Designing a nanobody against a glutaredoxin domain-containing protein from Bacillota

Target sequence: MNKVEIYSSDTCGYCQEAKSFFRENNVEYIEHNISKDMEARKELMKKGYMSVPVIVINEEEIVGFNKEKIASALNL

Starting nanobody, numbered sequentially along the chain: QVQLQESGGGLVQAGGSLRLSCTTSGFTSGITSLSWFRQAPGEEREFVGAINASSGSTYYADSVKGRFTISRDNAKNTFYLQMNSLKTEDTAVYYCAAVARAPDSSDRGNKERYWGQGTQVTVSS

The predicted pose of the binder on its target:
Amino acid sequence: MNKVEIYSSDTCGYCQEAKSFFRENNVEYIEHNISKDMEARKELMKKGYMSVPVIVINEEEIVGFNKEKIASALNL
Amino acid sequence: QVQLQESGGGLVQAGGSLRLSCTTSGFTSGITSLSWFRQAPGEEREFVGAINASSGSTYYADSVKGRFTISRDNAKNTFYLQMNSLKTEDTAVYYCAAVARAPDSSDRGNKERYWGQGTQVTVSS
């Protein structure tokens, strides 16, 4: 069973595409919206990322909506 | 193809200054952000600071805030880490890492993080 998290913002088109991809494939995920959650924003920046989306699947950090990496990590 | 190369490391006495360079090449779609990390022997890799390549906004770890400054020179495809008031605990291998659109990717959302090989900074008492 995969643990899926996404760091997102209110104005992020690729974040919406990623969430749609998860829903279309029945993938449950936890959203960390950095527009609403300052602690999530700080955590993202401490990881060295300054933009969204960043997707974490079972501890693997995937930058951007990289469909091939995401599908591979989810065994799709 | 894409490359990051750190330089400028060396031996410096505590209280001194050193400037590291991260020269970038092959990033045809440009770099989204550039980060500096460091790793001392037997320690986990530690975030030092980052710069958003578009806005120029910076963010620093608390341990280096006020002492380290990240900047860039677009004409030279180079980012810098200016390290002032160095302490012995700053001794580490320093790495730059860039987030950029994947080369030859037709999908604009495909990004990757790329790492340099590292440069040693040694701060003596």

Nothing here was measured: all structures and outcomes are computed predictions.

1. What does S106R, in the nanobody's CDR3 loop, do to the starting design? Predicted affinity stays about the same. Neither serine nor the longer, positively charged arginine keeps a contact with the target, which probably explains the indifference. The starting design remains the incumbent, the best design so far.

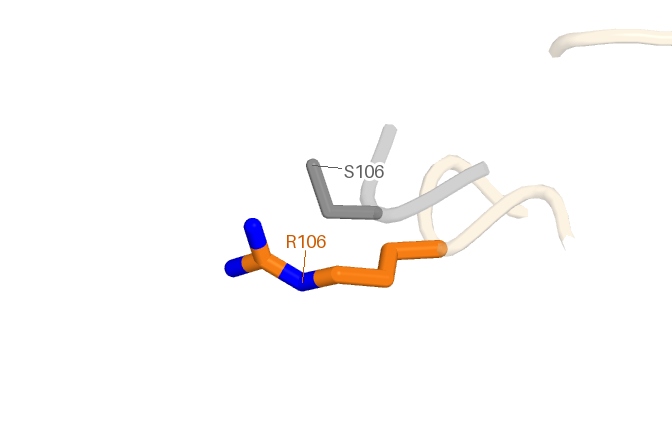
S106R has no target residue near enough to draw; close-ups show the old side chain in gray, the new one in orange and any target residues in blue. Throughout, dashed lines are the polar contacts of just the one model drawn; the text counts only contacts that most of the models share.

2. How does S33T/D107A/R113Q fare? It is a poorer predicted binder and is dropped. In CDR3, Q113 keeps arginine's hydrogen bond to the backbone of target K47 and still lies against target Y49, but loses the hydrogen bond to that tyrosine and the salt bridge to target E61. In CDR1, T33 meets target M50 as serine did, while the unchanged S35 loses its hydrogen bond to the backbone of target G48. D107A removes only glancing contacts. The missing positive charge is a plausible cause, though it is not tested alone.

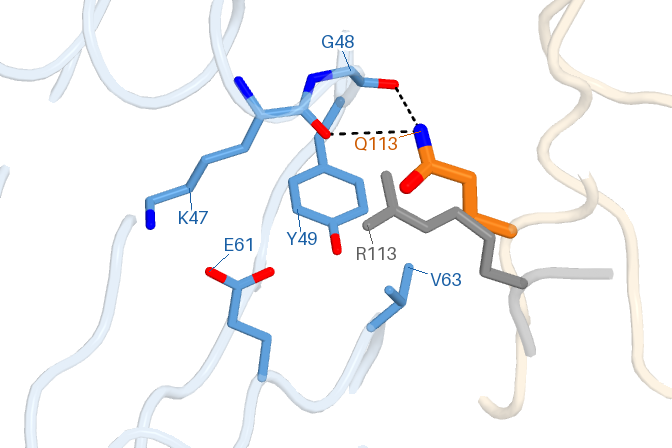
R113Q with target K47, G48, Y49, E61 and V63.

3. What follows from Y59W/E112Q/R113Q? These mutations are expected to reduce affinity, so the incumbent stands. The neutral glutamines give up the salt bridges from binder E112 to target K69 and from binder R113 to target E61, although Q113 retains the hydrogen bonds. In CDR2, W59 reaches target K42 as well as M45. The added packing apparently cannot make up for the lost charge pairing.

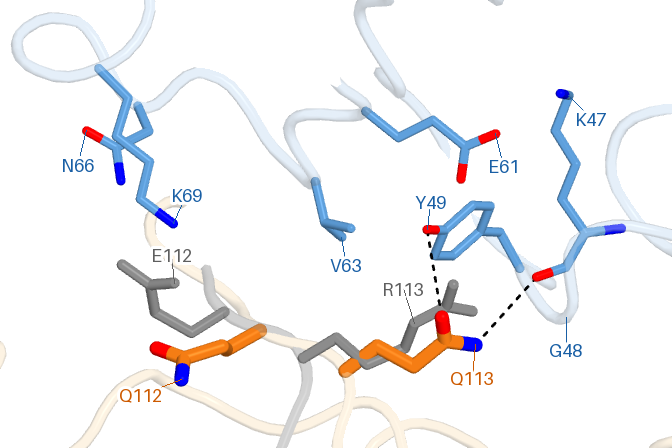
R113Q and E112Q with target residues including K47, Y49, E61 and K69.

4. Does S35Y/A50G/E112P change the picture? The variant is a much poorer predicted binder and is discarded. It cannot be placed reliably on the target, so only the old contacts offer clues. Tyrosine may crowd the spot where binder S35 bonds to the backbone of target G48, and glycine removes the methyl group resting on target M50. Proline cannot pair with target K69 and also restricts the CDR3 backbone.

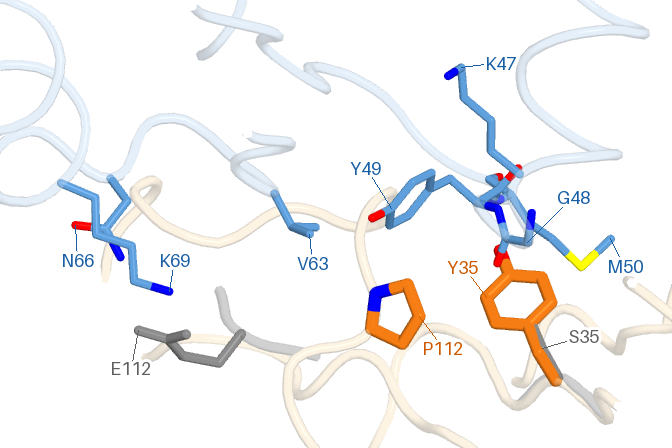
S35Y and E112P laid onto the earlier design's pose, with target residues including G48, M50 and K69.

5. What about A50Y/R108D/R113V? This combination is expected to reduce affinity greatly and is not kept. No dependable binding arrangement emerges. Valine can supply neither the hydrogen bonds nor the salt bridge of binder R113, and tyrosine may be too large for the place of binder A50 against target M50. Binder R108 only grazes target Y14 in the incumbent, but an effect of reversing its charge cannot be excluded.

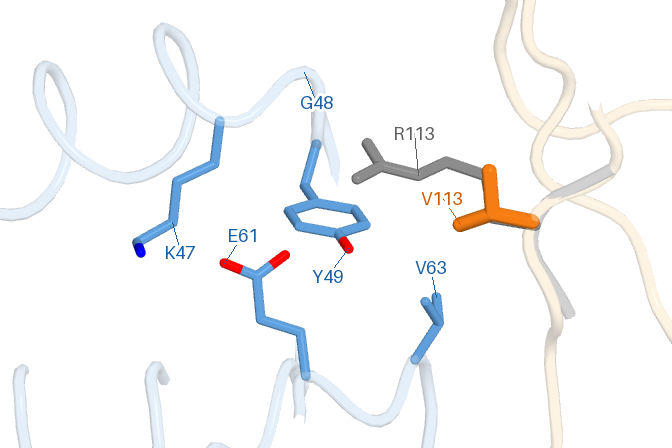
R113V laid onto the earlier design's pose, with target K47, G48, Y49, E61 and V63.

6. How does S106Y compare with the incumbent? It is neither a better nor a poorer predicted binder, and serine stays. Like serine and arginine, the aromatic ring finds no lasting partner on the target, suggesting that this CDR3 position tolerates quite different side chains.

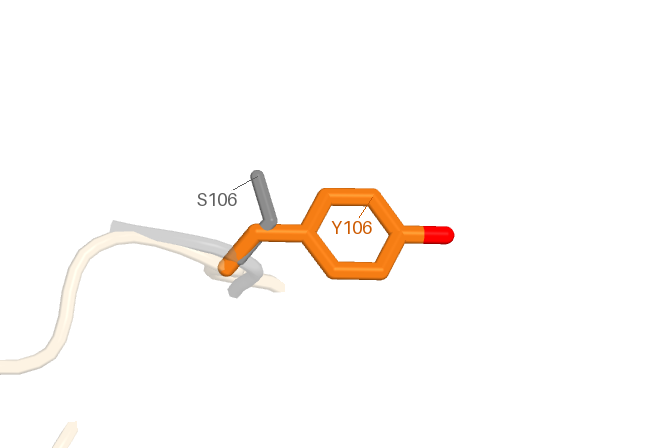
S106Y, with no target residue close enough to be drawn.

7. What is the effect of Y59M in CDR2? It is expected to enhance affinity, and the variant becomes the incumbent. Tyrosine rests against target M45, whereas methionine lies against both M45 and M50 of the target. A flexible, nonpolar chain probably adapts to this methionine patch more readily than a rigid ring. With nothing else changed, the gain belongs to this mutation.

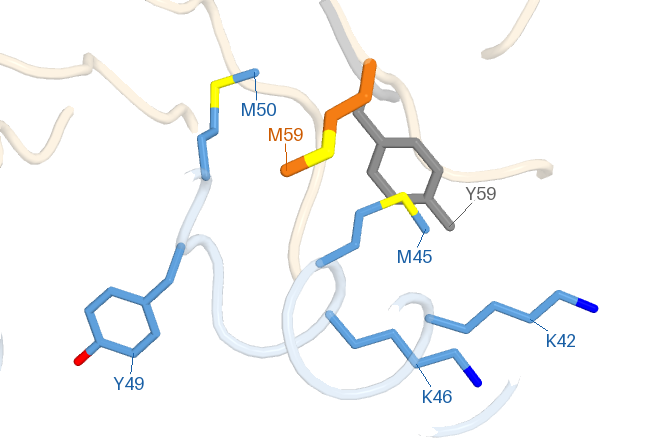
Y59M with target K42, M45, K46, Y49 and M50.

8. Where does N110L/E112A, in CDR3, take the design? The result is a much poorer predicted binder, and neither mutation is retained. L110 sits against target N66 as asparagine did, but A112 loses the salt bridge to target K69. The backbone hydrogen bond between binder G109 and target F65 also disappears, which suggests that the pair disturbs the seating of the loop as well as removing a charge.

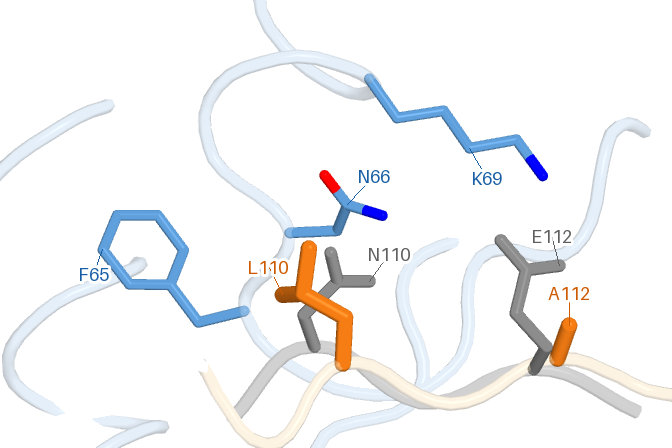
N110L and E112A with target F65, N66 and K69.

9. What happens with I51M/G109F/R113Y? Expected affinity falls sharply, leaving the incumbent in place. The variant's position on the target is uncertain. In the incumbent, the backbone of binder G109 hydrogen-bonds to target Y14 and F65, a close approach that a phenyl ring could obstruct. Tyrosine at 113 lacks the charge to pair with target E61. Binder I51 only brushes target M50, making its mutation a less obvious suspect.

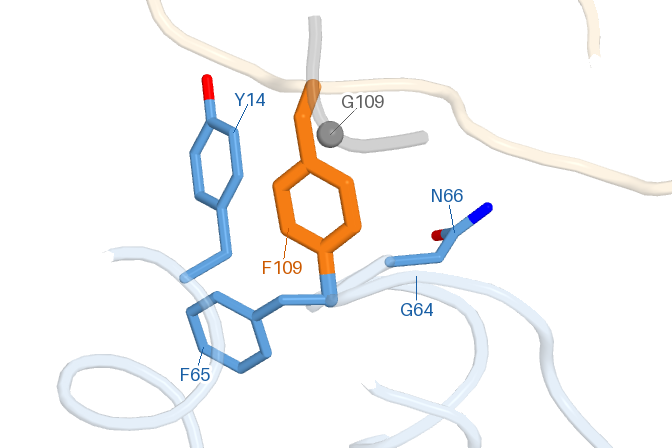
G109F with target Y14, G64, F65 and N66.

10. How does M59L/K111I/R113V perform? It is a far poorer predicted binder and is set aside. With no trustworthy model of the complex, the cause must be inferred. Branched nonpolar residues replace binder K111, which lies on target V63, and binder R113, which bonds to target K47, Y49 and E61, so CDR3 loses both reach and charge. Whether leucine could serve against target M45 and M50 remains open.

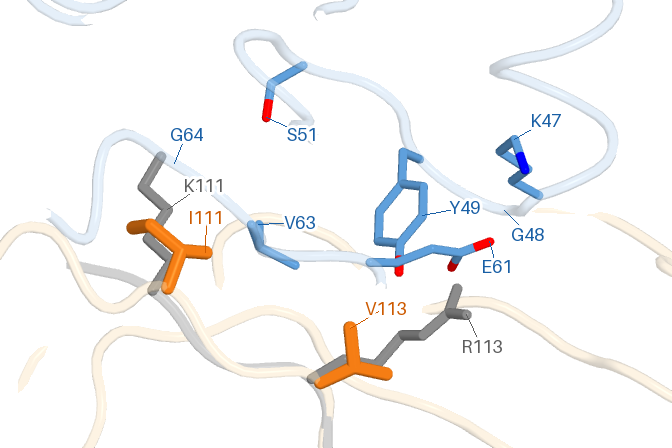
R113V and K111I laid onto the earlier design's pose, with target residues including K47, Y49, E61 and V63.

11. What does M59Y/R108P do? The pair is expected to reduce affinity, and the incumbent is unchanged. Restoring tyrosine keeps the contact with target M45 but gives up target M50, while proline at 108 skims target Y14 much as arginine did. Since Y59M alone was favorable, its reversal is the likelier explanation.

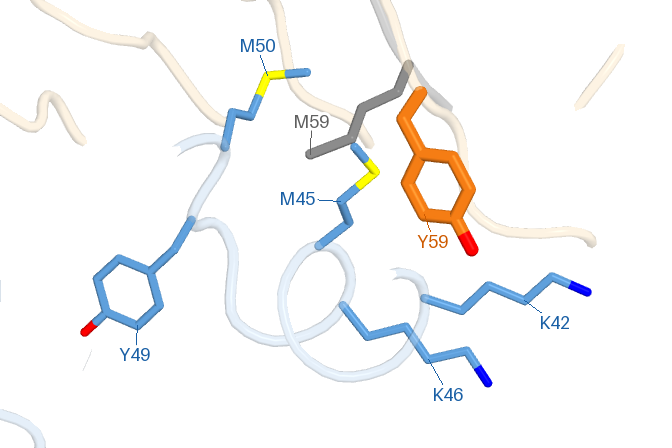
M59Y with target K42, M45, K46, Y49 and M50.

12. And A102I/N110G, both in CDR3? This variant is a better predicted binder and takes over as incumbent, with Y59M retained. I102 gains a faint contact with target N66. G110 trades asparagine's packing against that residue for light touches on target V63, F65 and N66. These contacts do not explain the gain. Glycine may let the loop settle more comfortably, but neither mutation is tested separately.

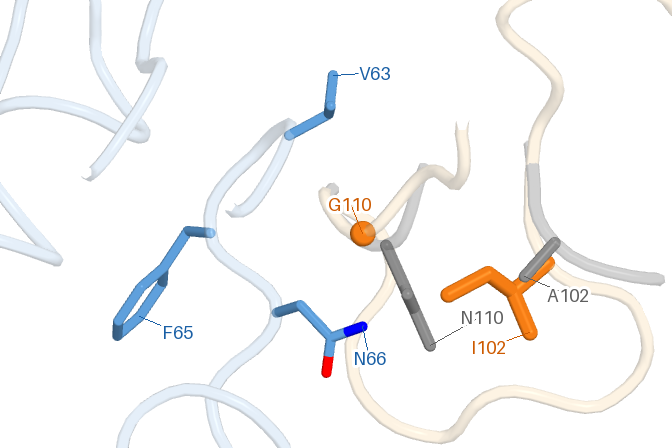
N110G and A102I with target V63, F65 and N66.

13. What comes of N52D/S106R/R108P? Together they are expected to enhance affinity, and all three pass into the incumbent. Their own contacts give no clear reason: D52 in CDR2 rests on target M50 as asparagine did, R106 has no stable target partner, and P108 only grazes target Y14. Proline might stiffen CDR3 in a useful shape. R108P was also part of variant 11, a reminder that a losing combination does not rule out each of its members.

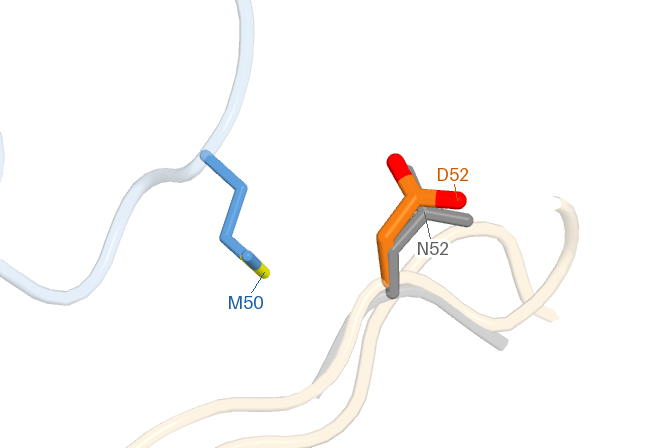
N52D with target M50.

14. How does the design respond to K111Y in CDR3? It becomes a much poorer predicted binder, so lysine stays. Both residues lie against target V63 and form a backbone-to-backbone hydrogen bond with it, so the contacts leave the loss unexplained. Lysine's positive charge or its slender, flexible shape may matter here.

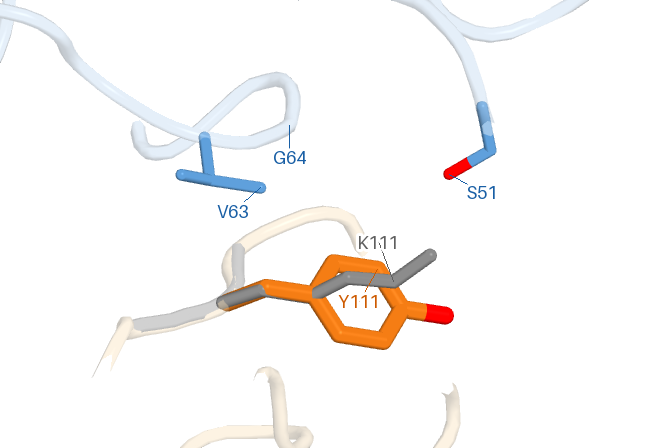
K111Y with target S51, V63 and G64.

15. What does K111I do at the same position? It is expected to reduce affinity steeply and is also rejected. Isoleucine might seem a natural partner for target V63, yet the nanobody no longer takes up a well-defined position. Taken with K111Y, this suggests that hydrophobic bulk cannot substitute for lysine.

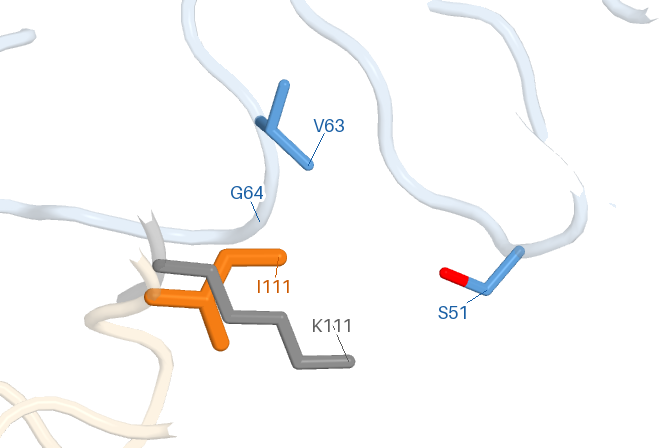
K111I with target S51, V63 and G64.

16. What is the result of G109T in CDR3? The variant is a far poorer predicted binder, and glycine is kept. Threonine leans on target Y14 and hydrogen-bonds to the backbone of target F65, but glycine's backbone-to-backbone bond with that residue is gone. Binder D107, which in this incumbent lies against target K67 and near the like-charged E68, loses that packing and proximity. Binder S35 regains a bond to target G48 that the incumbent lacks. A side chain at 109 seems to shift the loop at a cost the new contacts do not repay.

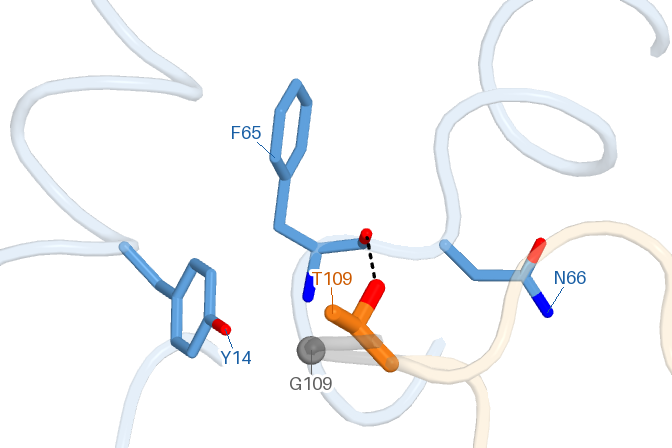
G109T with target Y14, F65 and N66.

17. How does D52W/K111F/E112Y turn out? These mutations are expected to reduce affinity severely, and none is carried forward. The modelled complex is too uncertain to show new contacts. Tyrosine removes the charge that pairs with target K69, phenylalanine replaces a lysine already found to be sensitive, and tryptophan may crowd target M50. Their separate shares are unknown.

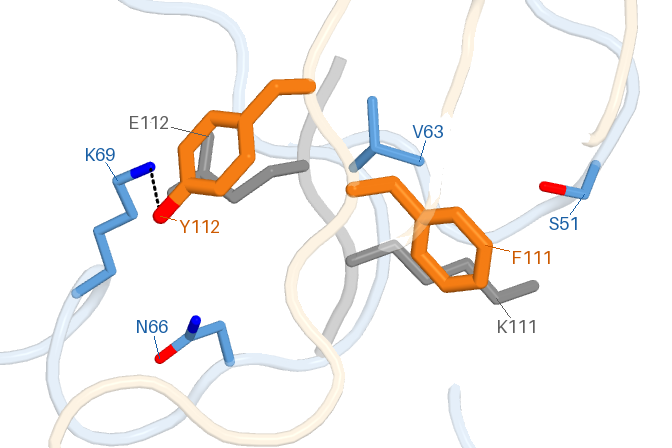
K111F and E112Y with target S51, V63, N66 and K69.

18. What does P108V/G109Q bring? It gives a poorer predicted binder, and the incumbent holds. Q109 lies against target Y14 and F65 but lacks glycine's backbone bond to the latter, and V108 loses proline's slight touch on the tyrosine. Binder S35 again recovers its bond to target G48, while binder D107 loses its packing on target K67 and its hydrogen bond to the backbone of target E68. The resemblance to G109T points to the loss of glycine, though P108V may contribute.

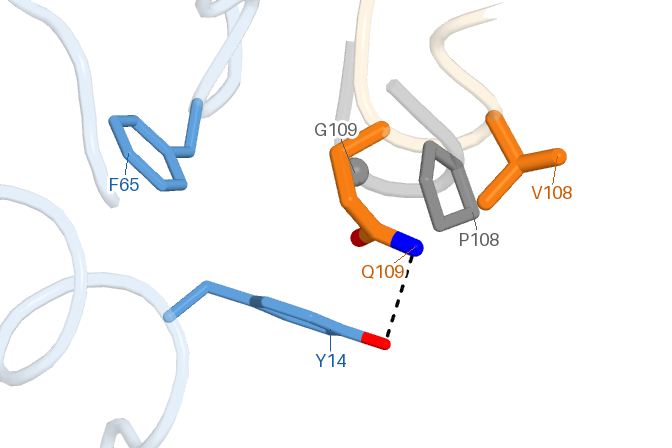
G109Q and P108V with target Y14 and F65.

19. How does S33I/V99Y/G110S compare? Predicted affinity is greatly reduced, and the variant is dropped. No convincing placement on the target is found. Each mutation enlarges a residue at the interface: binder S33 against target M50, binder V99 against target Y49, and binder G110 beside target V63, F65 and N66. Crowding is plausible, although the starting design accommodates asparagine at 110, and no single mutation can be blamed.

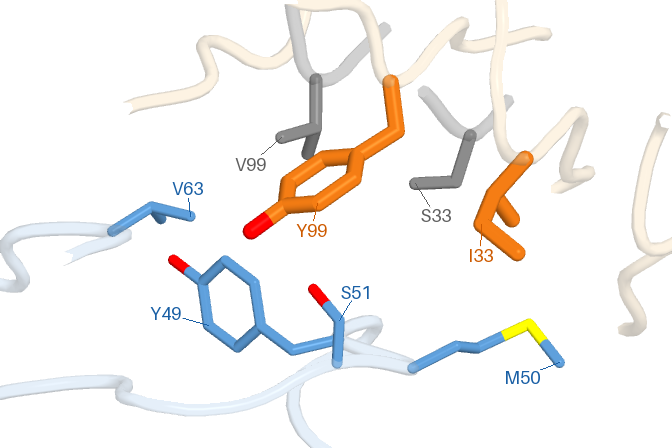
V99Y and S33I with target Y49, M50, S51 and V63.

The best design overall is variant 13, which carries N52D/Y59M/A102I/S106R/R108P/N110G and is a much better predicted binder than the starting nanobody, with a confidently modelled interface.

Final sequence: QVQLQESGGGLVQAGGSLRLSCTTSGFTSGITSLSWFRQAPGEEREFVGAIDASSGSTMYADSVKGRFTISRDNAKNTFYLQMNSLKTEDTAVYYCAAVARIPDSRDPGGKERYWGQGTQVTVSS

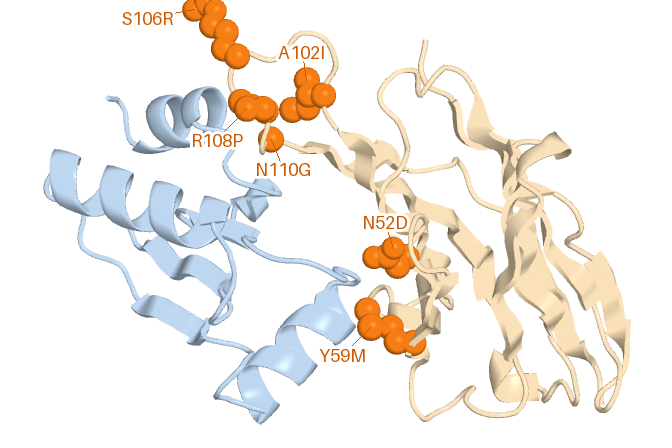
The final complex, with the target in pale blue, the binder in pale orange and the side chains that differ from the start as orange spheres.

The predictions favor a binder that covers the target's M45 to M50 stretch with closely fitting side chains. Binder S33, A50 and D52 gather around target M50, and a flexible methionine at 59 spans target M45 and M50, the only gain traced to a single mutation. The binder's framework rings F37 and F47 cover target M45 to G48, while binder V99 meets target Y49.

In CDR3, they favor arginine at 113 to engage target K47, Y49 and E61, glutamate at 112 opposite target K69, lysine at 111 along target V63, and glycine at 109 for backbone pairing with target F65. Binder D107 adds hydrogen bonds to the backbone of target K67 and E68, despite the latter's like charge. Binder I102, P108 and G110 arrive in favorable combinations but touch the target only lightly, and position 106 appears permissive.

The predictions argue against removing the charges at binder positions 111 to 113 or adding a side chain at 109. Bulky replacements at 33, 35, 50, 52 and 99 also look risky, though they appear only in combinations. Against this target, an extra contact is not expected to pay if it comes at the price of a salt bridge or of CDR3's backbone pairing.